# A nanobody against a Paracoccaceae alpha/beta hydrolase fold

## The starting design

The starting design was a 126-residue nanobody set against a strand of an alpha/beta hydrolase fold-3 domain-containing protein from Paracoccaceae. All structures and effects on binding described here were computed, and however plausible, none was measured.

Target sequence: MRPSQGRRTKLHQFLGHDPVAQAIVGPKLLAGDSAGANLAASVSATRDDIIGQMLIYGSFGRDHTLPSYARHAFAPMLTLADMEFYGAMRFDGGMPARDVTAVPLDAEAFGDLPPTVLFSAEADPLASDSVEYAARLAEAGVPVELTEEPGMVHGYLRARHMSKGARASFARMIKALEGLAAQDGDQ

Starting nanobody, numbered sequentially along the chain: EVQLQASGGGLVQAGGSLRLSCAASGRTSRLSTSAWFRQAPGKEREFVTAITRYAGSISYTDSVKGRFTISRDNAKNTVYLEMNSLKPEDTAVYYCATNWNAIYTQITHEGNFDYWGQGTQVTVSS

Predicted complex (target, then binder):
Amino acid sequence: MRPSQGRRTKLHQFLGHDPVAQAIVGPKLLAGDSAGANLAASVSATRDDIIGQMLIYGSFGRDHTLPSYARHAFAPMLTLADMEFYGAMRFDGGMPARDVTAVPLDAEAFGDLPPTVLFSAEADPLASDSVEYAARLAEAGVPVELTEEPGMVHGYLRARHMSKGARASFARMIKALEGLAAQDGDQ
Amino acid sequence: EVQLQASGGGLVQAGGSLRLSCAASGRTSRLSTSAWFRQAPGKEREFVTAITRYAGSISYTDSVKGRFTISRDNAKNTVYLEMNSLKPEDTAVYYCATNWNAIYTQITHEGNFDYWGQGTQVTVSS
């Protein structure tokens, strides 16, 4: 049963590098995976009408000394060398000094960000970015959940039909979106 | 301020079942993960299970997997623990706990939980 017709929550999802969006008025949810999670978090940082975000194995920071970058430097789907190469191409001349529209962890304050659900893949150099982003949200008193999916690699959502673990994770993502959407009606 | 009320404990024979409840009241809108811990006589309090608020991601300690099921009713701000195939080693005071922060599934330490219930006694006779 949908909430009141006078206040409808619309889902905006960013799948990989292909954001899906419509012109929307009223409260909004954002979701994205990989670079789409980076975009969703950046949009959430620049707007005041985002009521929830779901961010899947995203890139959020500039610190490649975090544990997962070393531990999974040679991961099957994404390596540290890949991340450094893409960073060099994206930020000609290096990472900008501060840019919340490209590096969500550069934000000065996290307290106005919406309730956030994060999923990370265990075998992924980006996994620690999710840990760091969750920590900053928690420190600021923002409701946040992080689920690290065991045995999964970067991009596992795109192969969910081929893996029981990936399908189970996707089911949790659907439930998380339902939970984020329901918070307007439950408050 | 948040208050947790645990209930449903009791005396049961081995192989039996119990259902524990943990009702949260007060400022519940920012609570995140709910968990059950237990403390047997003479032992340290140990993690049993947890469930996250939005995704419903669940973890169990190995000794209860397949026998215990955690669930949540968001409308009632209540978390349940269905305990089946109970063994004498399950005898303990069971505590519910919750926090403002995410549960990282690999982080099950009691220090990560901000609010605690009084506990409910479960006694399993042989």

CDR2 gathered around target Glu145, hydrogen-bonding to it through the Thr52 side chain and the backbone of residues 53 to 55. Binder Tyr54 lay against target Val117 and the helix carrying Ala176, Gly179 and Leu180. In CDR1, Arg30 reached target Gly141 and Pro143, while in CDR3, Asn101 and Tyr104 rested on target Ala138 and Leu146, respectively.

## The target strand and its flanks

The first step was A55T/Y104D. Ala55 had bonded to target Glu145 through its backbone alone, and Tyr104 had leaned on target Leu146. The variant scored above the start and was carried forward. Thr55 added a side-chain hydrogen bond to target Glu145 and packed against Phe119, while Asp104 bonded to the target backbone at Leu146 and Glu148. Binder Ser32 and Trp100 also gained hydrogen bonds. Closer pairing with the strand probably helped, though neither substitution was tested alone.

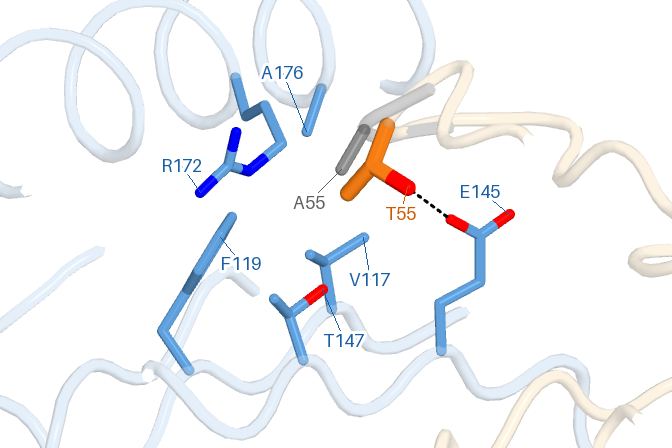
A55T with target Val117, Phe119, Glu145 and Thr147, showing the old side chain in gray, the new one in orange and target residues in blue. Here and below, any dashes link polar atoms that lie close in one sampled model; only those that persist from model to model count as bonds in the text.

Next came S29R/A102P. Ser29 had grazed target Asp186 and Gln187, and Ala102 had paired backbone to backbone with target Val144 and Leu146. By the model, this design was far less likely to bind than the best so far. Arg29 settled against the target's tail, but Pro102 only brushed Val144, and the bonds from binder Ser32 and Trp100 disappeared. Proline has no backbone NH to donate, and in this setting little seemed to compensate for the lost pairing.

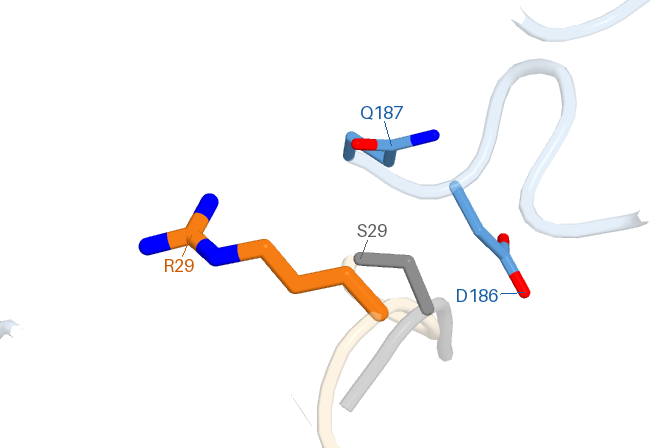
S29R beside target Asp186 and Gln187.

T52R/G56Q/T105R replaced residues that had only skimmed target Glu145, Lys175 and Glu148, respectively. It scored below the best design so far. Arg52 hydrogen-bonded to target Leu146 and Thr147, Arg105 formed a salt bridge with Glu148, and Gln56 found no lasting partner. Binder Ser32 and Trp100 each lost a hydrogen bond, so the new polar contacts may have come at the expense of fit elsewhere.

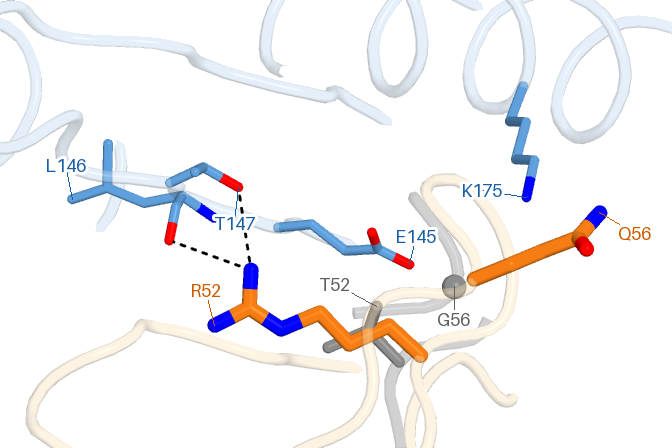
T52R and G56Q with target Glu145, Leu146, Thr147 and Lys175.

In S32L/N101D, the outgoing serine had bonded to target Glu145 and the asparagine had rested on target Ala138. The model judged the variant less likely to bind. Leu32 packed against target Pro143 and Val144, but Asp101 made little contact, and binder Trp100 lost its backbone-directed bonds. A charge beside this nonpolar patch, or the bulk of leucine, could have displaced CDR3.

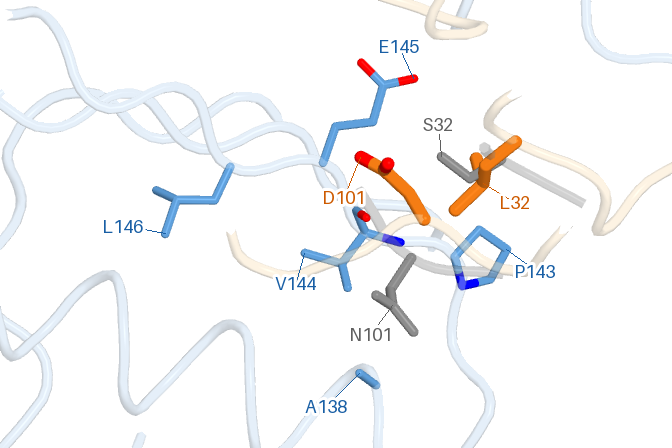
S32L and N101D near target Ala138, Pro143, Val144 and Glu145.

## CDR2 between sheet and helix

The following step combined S32G/T55N/S57D. Ser32 and Thr55 had both bonded to target Glu145, with Thr55 also touching Phe119, and Ser57 had lain loosely by target Thr147 and Arg172. The result fell far below the best design so far, and the model could not place it reliably. Altering these partners of target Glu145 while adding an acid nearby may have unsettled the center of the site.

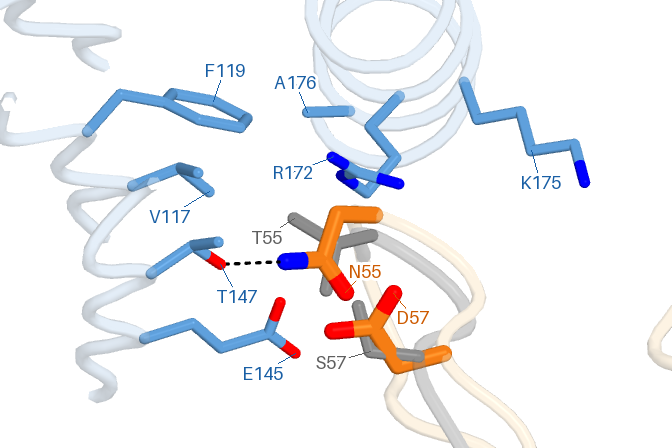
T55N and S57D among target Phe119, Glu145, Thr147 and Arg172.

Y54R/T55S changed the same threonine and its neighbor Tyr54, which had covered target Pro115, Val117, Glu145, Ala176, Gly179 and Leu180. Binding became far less likely, by the model, and no dependable pose emerged. Arginine would bring a charge into a largely nonpolar pocket, and serine lacks the methyl group that threonine can use for packing.

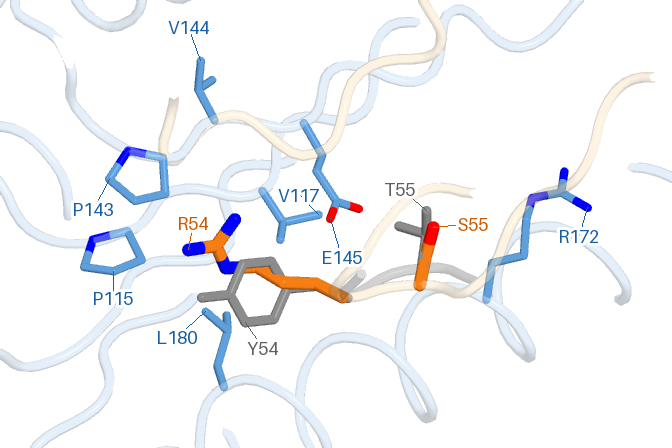
Y54R and T55S laid onto the earlier design's pose, with target Pro115, Val117, Glu145 and Leu180.

Y54S/I103L altered the tyrosine in that pocket along with Ile103, which had packed on target Ala134 and Leu146. This pair also scored far lower, with its placement uncertain. Serine would leave most of the pocket empty, a plausible cause, although the effect of Leu103 could not be separated.

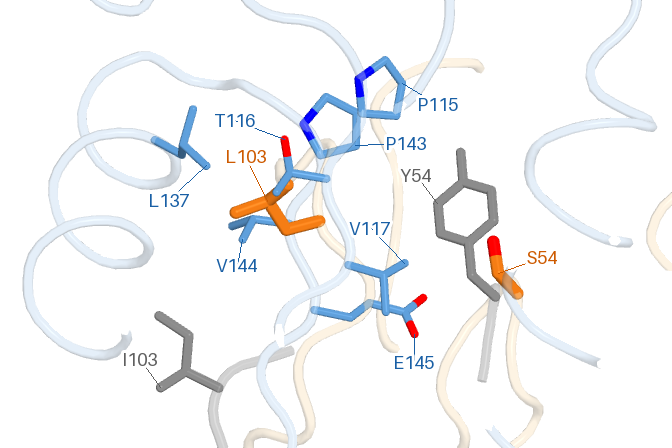
Y54S and I103L overlaid on the earlier design's pose, near target Pro115, Val117, Leu137 and Glu145.

## CDR1 and the edges of the site

In R30E/I103M/D104E, Arg30 had bonded to the backbone of target Gly141, Ile103 had touched target Ala134 and Leu146, and Asp104 had bonded to target Leu146 and Glu148. The design scored far below the best so far. Glu30 lay on target Pro143 without the hydrogen bond, Met103 kept only Ala134, and Glu104 made no sustained contact. Glutamate cannot donate to a backbone carbonyl as arginine can, and at 104 its extra length may have spoiled the fit.

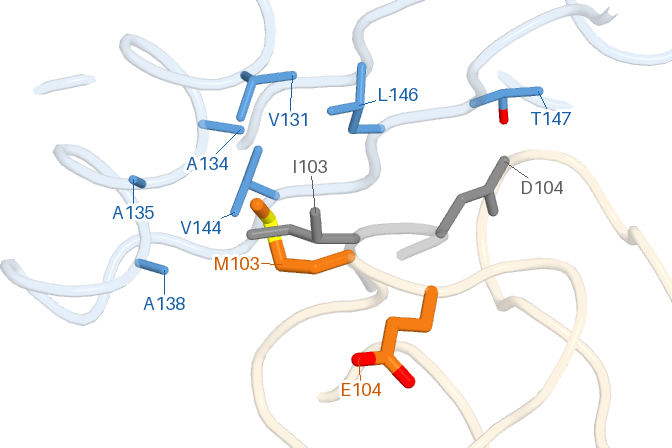
I103M and D104E with target Ala134, Ala138, Leu146 and Thr147.

S29R/S32V/G56Q followed. Ser29 and Gly56 had been at the fringes, near the target's tail and Lys175, while Ser32 had bonded to target Glu145. The model rated this variant more likely to bind, and it became the best design so far. Arg29 packed against target Gln187, Val32 against Pro143 and Glu145, and Gln56 against Lys175. Binder Asn101 and Ile103 closed onto target Val144, although Arg30 and Asp104 lost their hydrogen bonds. Broader packing apparently outweighed those losses. S29R and G56Q had each appeared in a losing combination, which points to Val32 without isolating it.

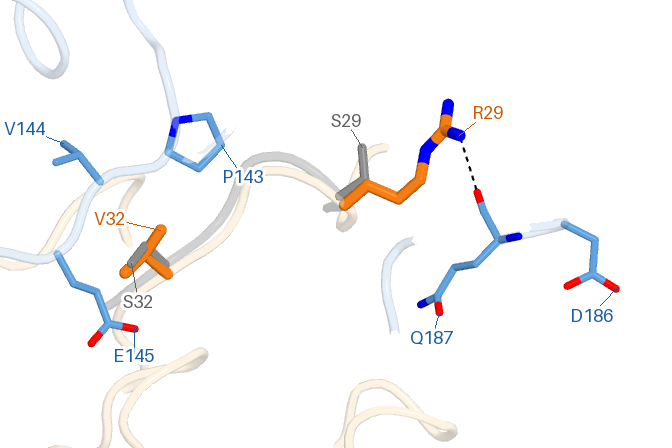
S32V and S29R with target Pro143, Val144, Glu145, Asp186 and Gln187.

## Around target Glu145

Before T52S/Y54F/I103V, Thr52 had bonded to and packed on target Glu145. Tyr54 had occupied its pocket and bonded to target Ala176 and Gln183, and Ile103 had covered target Ala134, Ala138, Val144 and Leu146. These conservative substitutions scored below the new best design. Ser52 kept only its hydrogen bond, Phe54 stayed in the pocket without the Ala176 and Gln183 bonds, and Val103 scarcely reached its partners. Trimming each side chain probably loosened the fit.

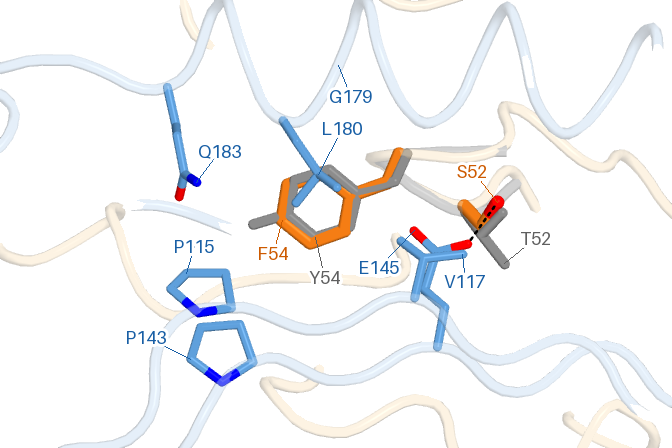
Y54F and T52S with target Val117, Glu145, Leu180 and Gln183.

V32I/T52S/Y54D revisited Thr52 and Tyr54 and also changed Val32, which had sat on target Pro143 and Glu145. By the model, the variant was far less likely to bind, and it had no trustworthy pose. Aspartate at 54 would underfill the pocket and put a negative charge beside target Glu145, which seemed the likeliest difficulty.

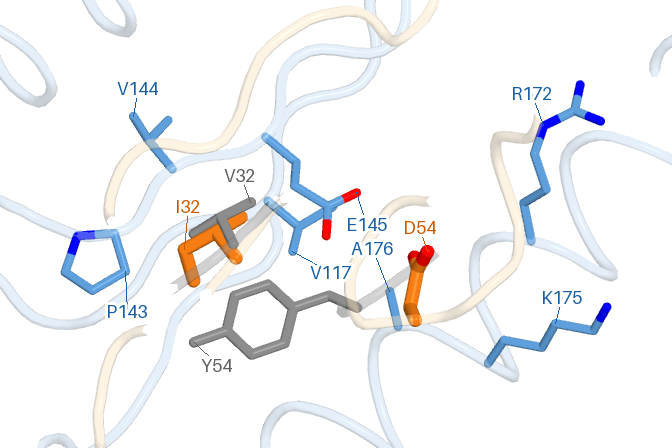
Y54D and V32I placed on the earlier design's pose, with target Val117, Pro143, Glu145 and Ala176.

R30G/A102P removed an arginine resting on target Pro143 and the alanine paired with target Val144 and Leu146. It scored far below the best design so far. Gly30 and Pro102 made only glancing contacts, and binder Tyr54 drew away from target Ala176. The proline again appeared to give up backbone pairing without gaining packing.

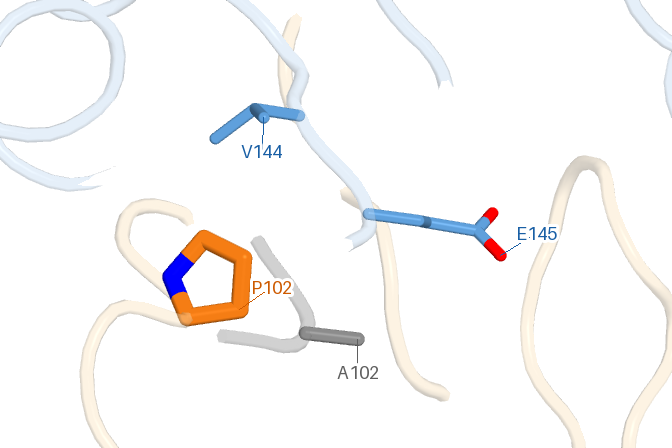
A102P beside target Val144 and Glu145.

T52R/A102P changed that same alanine together with Thr52, still bonded to target Glu145. The combination scored above the best design so far and replaced it. Arg52 lay against target Glu145, while Pro102 now packed on target Ala134, Ala138, Val144 and Glu145 and kept the backbone bond to Leu146. Binder Arg29 gained a bond to target Gly141, though Tyr54 lost contact with Ala176. Both substitutions had fared poorly with other partners, so the proline's value probably depended on surroundings that let its ring seat fully.

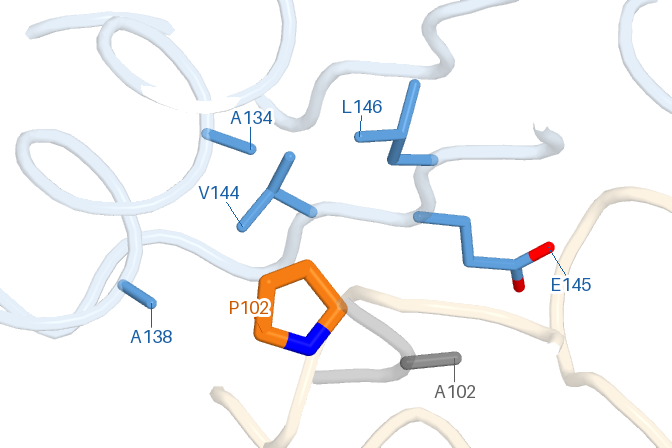
A102P with target Ala134, Ala138, Val144, Glu145 and Leu146.

## The target's Gly141 loop and adjoining strand

With R30N/D104K, the old arginine had rested on target Gly141. The aspartate had bonded to the target backbone at Leu146 and Glu148, despite the like charge of Glu148. Predicted binding was far less likely, and the model found no convincing placement. Lysine might have been expected to complement that glutamate, but the short aspartate's fit, or the reach of Arg30, may have mattered more.

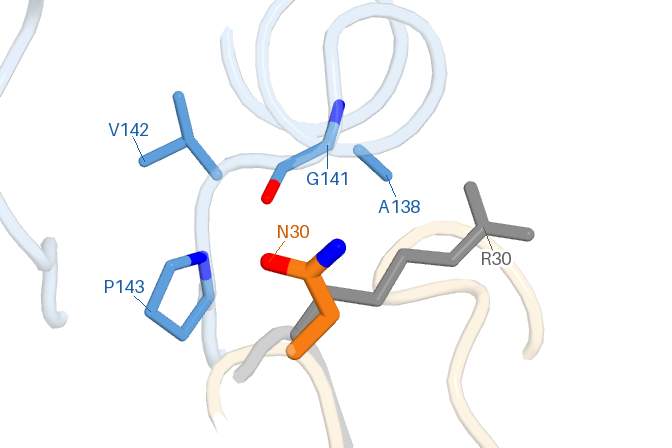
R30N superimposed on the earlier design's pose, near target Ala138, Gly141, Val142 and Pro143.

R30L/Y54L replaced that arginine and the pocket tyrosine, which had spanned target Pro115, Val117, Pro143, Glu145, Gly179 and Leu180. The variant scored below the best design so far. Leu30 packed along target residues 141 to 143, and binder Arg52 gained a salt bridge with Glu145. Leu54, however, no longer reached target Pro115, Gly179 or Leu180, suggesting that it was too small to bridge sheet and helix.

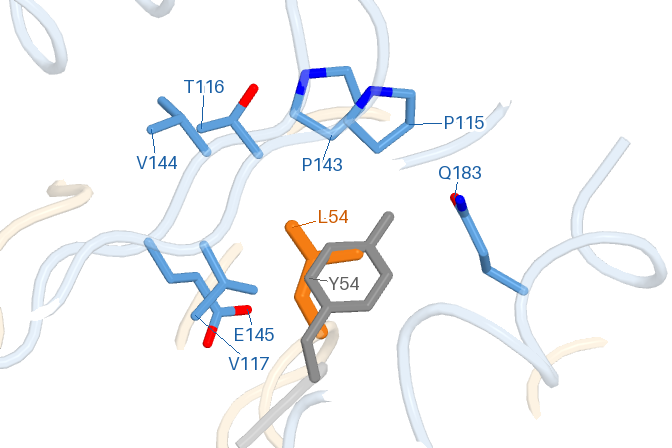
Y54L with target Pro115, Val117, Pro143 and Glu145.

## The interface as a whole

The best design overall carried S29R/S32V/T52R/A55T/G56Q/A102P/Y104D. It scored far above the start, and its predicted interface was confident.

Final nanobody: EVQLQASGGGLVQAGGSLRLSCAASGRTRRLVTSAWFRQAPGKEREFVTAIRRYTQSISYTDSVKGRFTISRDNAKNTVYLEMNSLKPEDTAVYYCATNWNPIDTQITHEGNFDYWGQGTQVTVSS

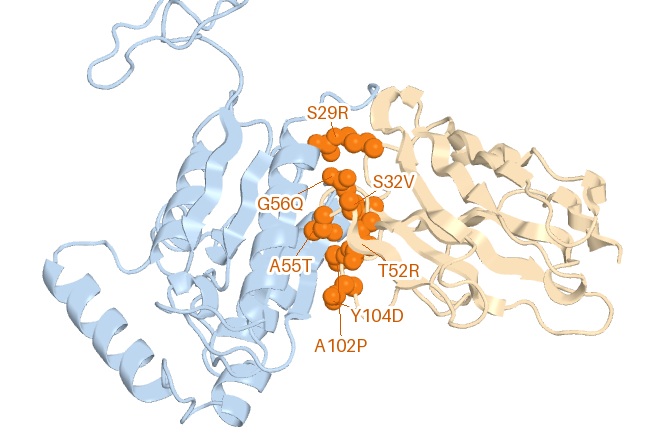
The final complex, with the target in pale blue, the binder in pale orange and side chains that differ from the start as orange spheres.

The predictions favored a binder that gripped the target strand from Val144 to Glu148, with the CDR2 backbone and the Thr55 hydroxyl bonded to Glu145 and a short aspartate at 104 against the strand's backbone. They favored a large aromatic residue at binder position 54, with tyrosine faring best, and compact nonpolar packing from Val32 and Pro102. Proline paid off only in the design that also carried Arg52. At the edges, the preferred design had long side chains, with Arg29 and Arg30 by target Gly141 and Gln56 by Lys175.

The predictions disfavored small or charged residues at binder position 54, longer charged residues at 104, and replacement of Arg30 or Ile103, although each was tested only alongside other substitutions. Added salt bridges were not enough when packing or hydrogen bonds elsewhere were lost.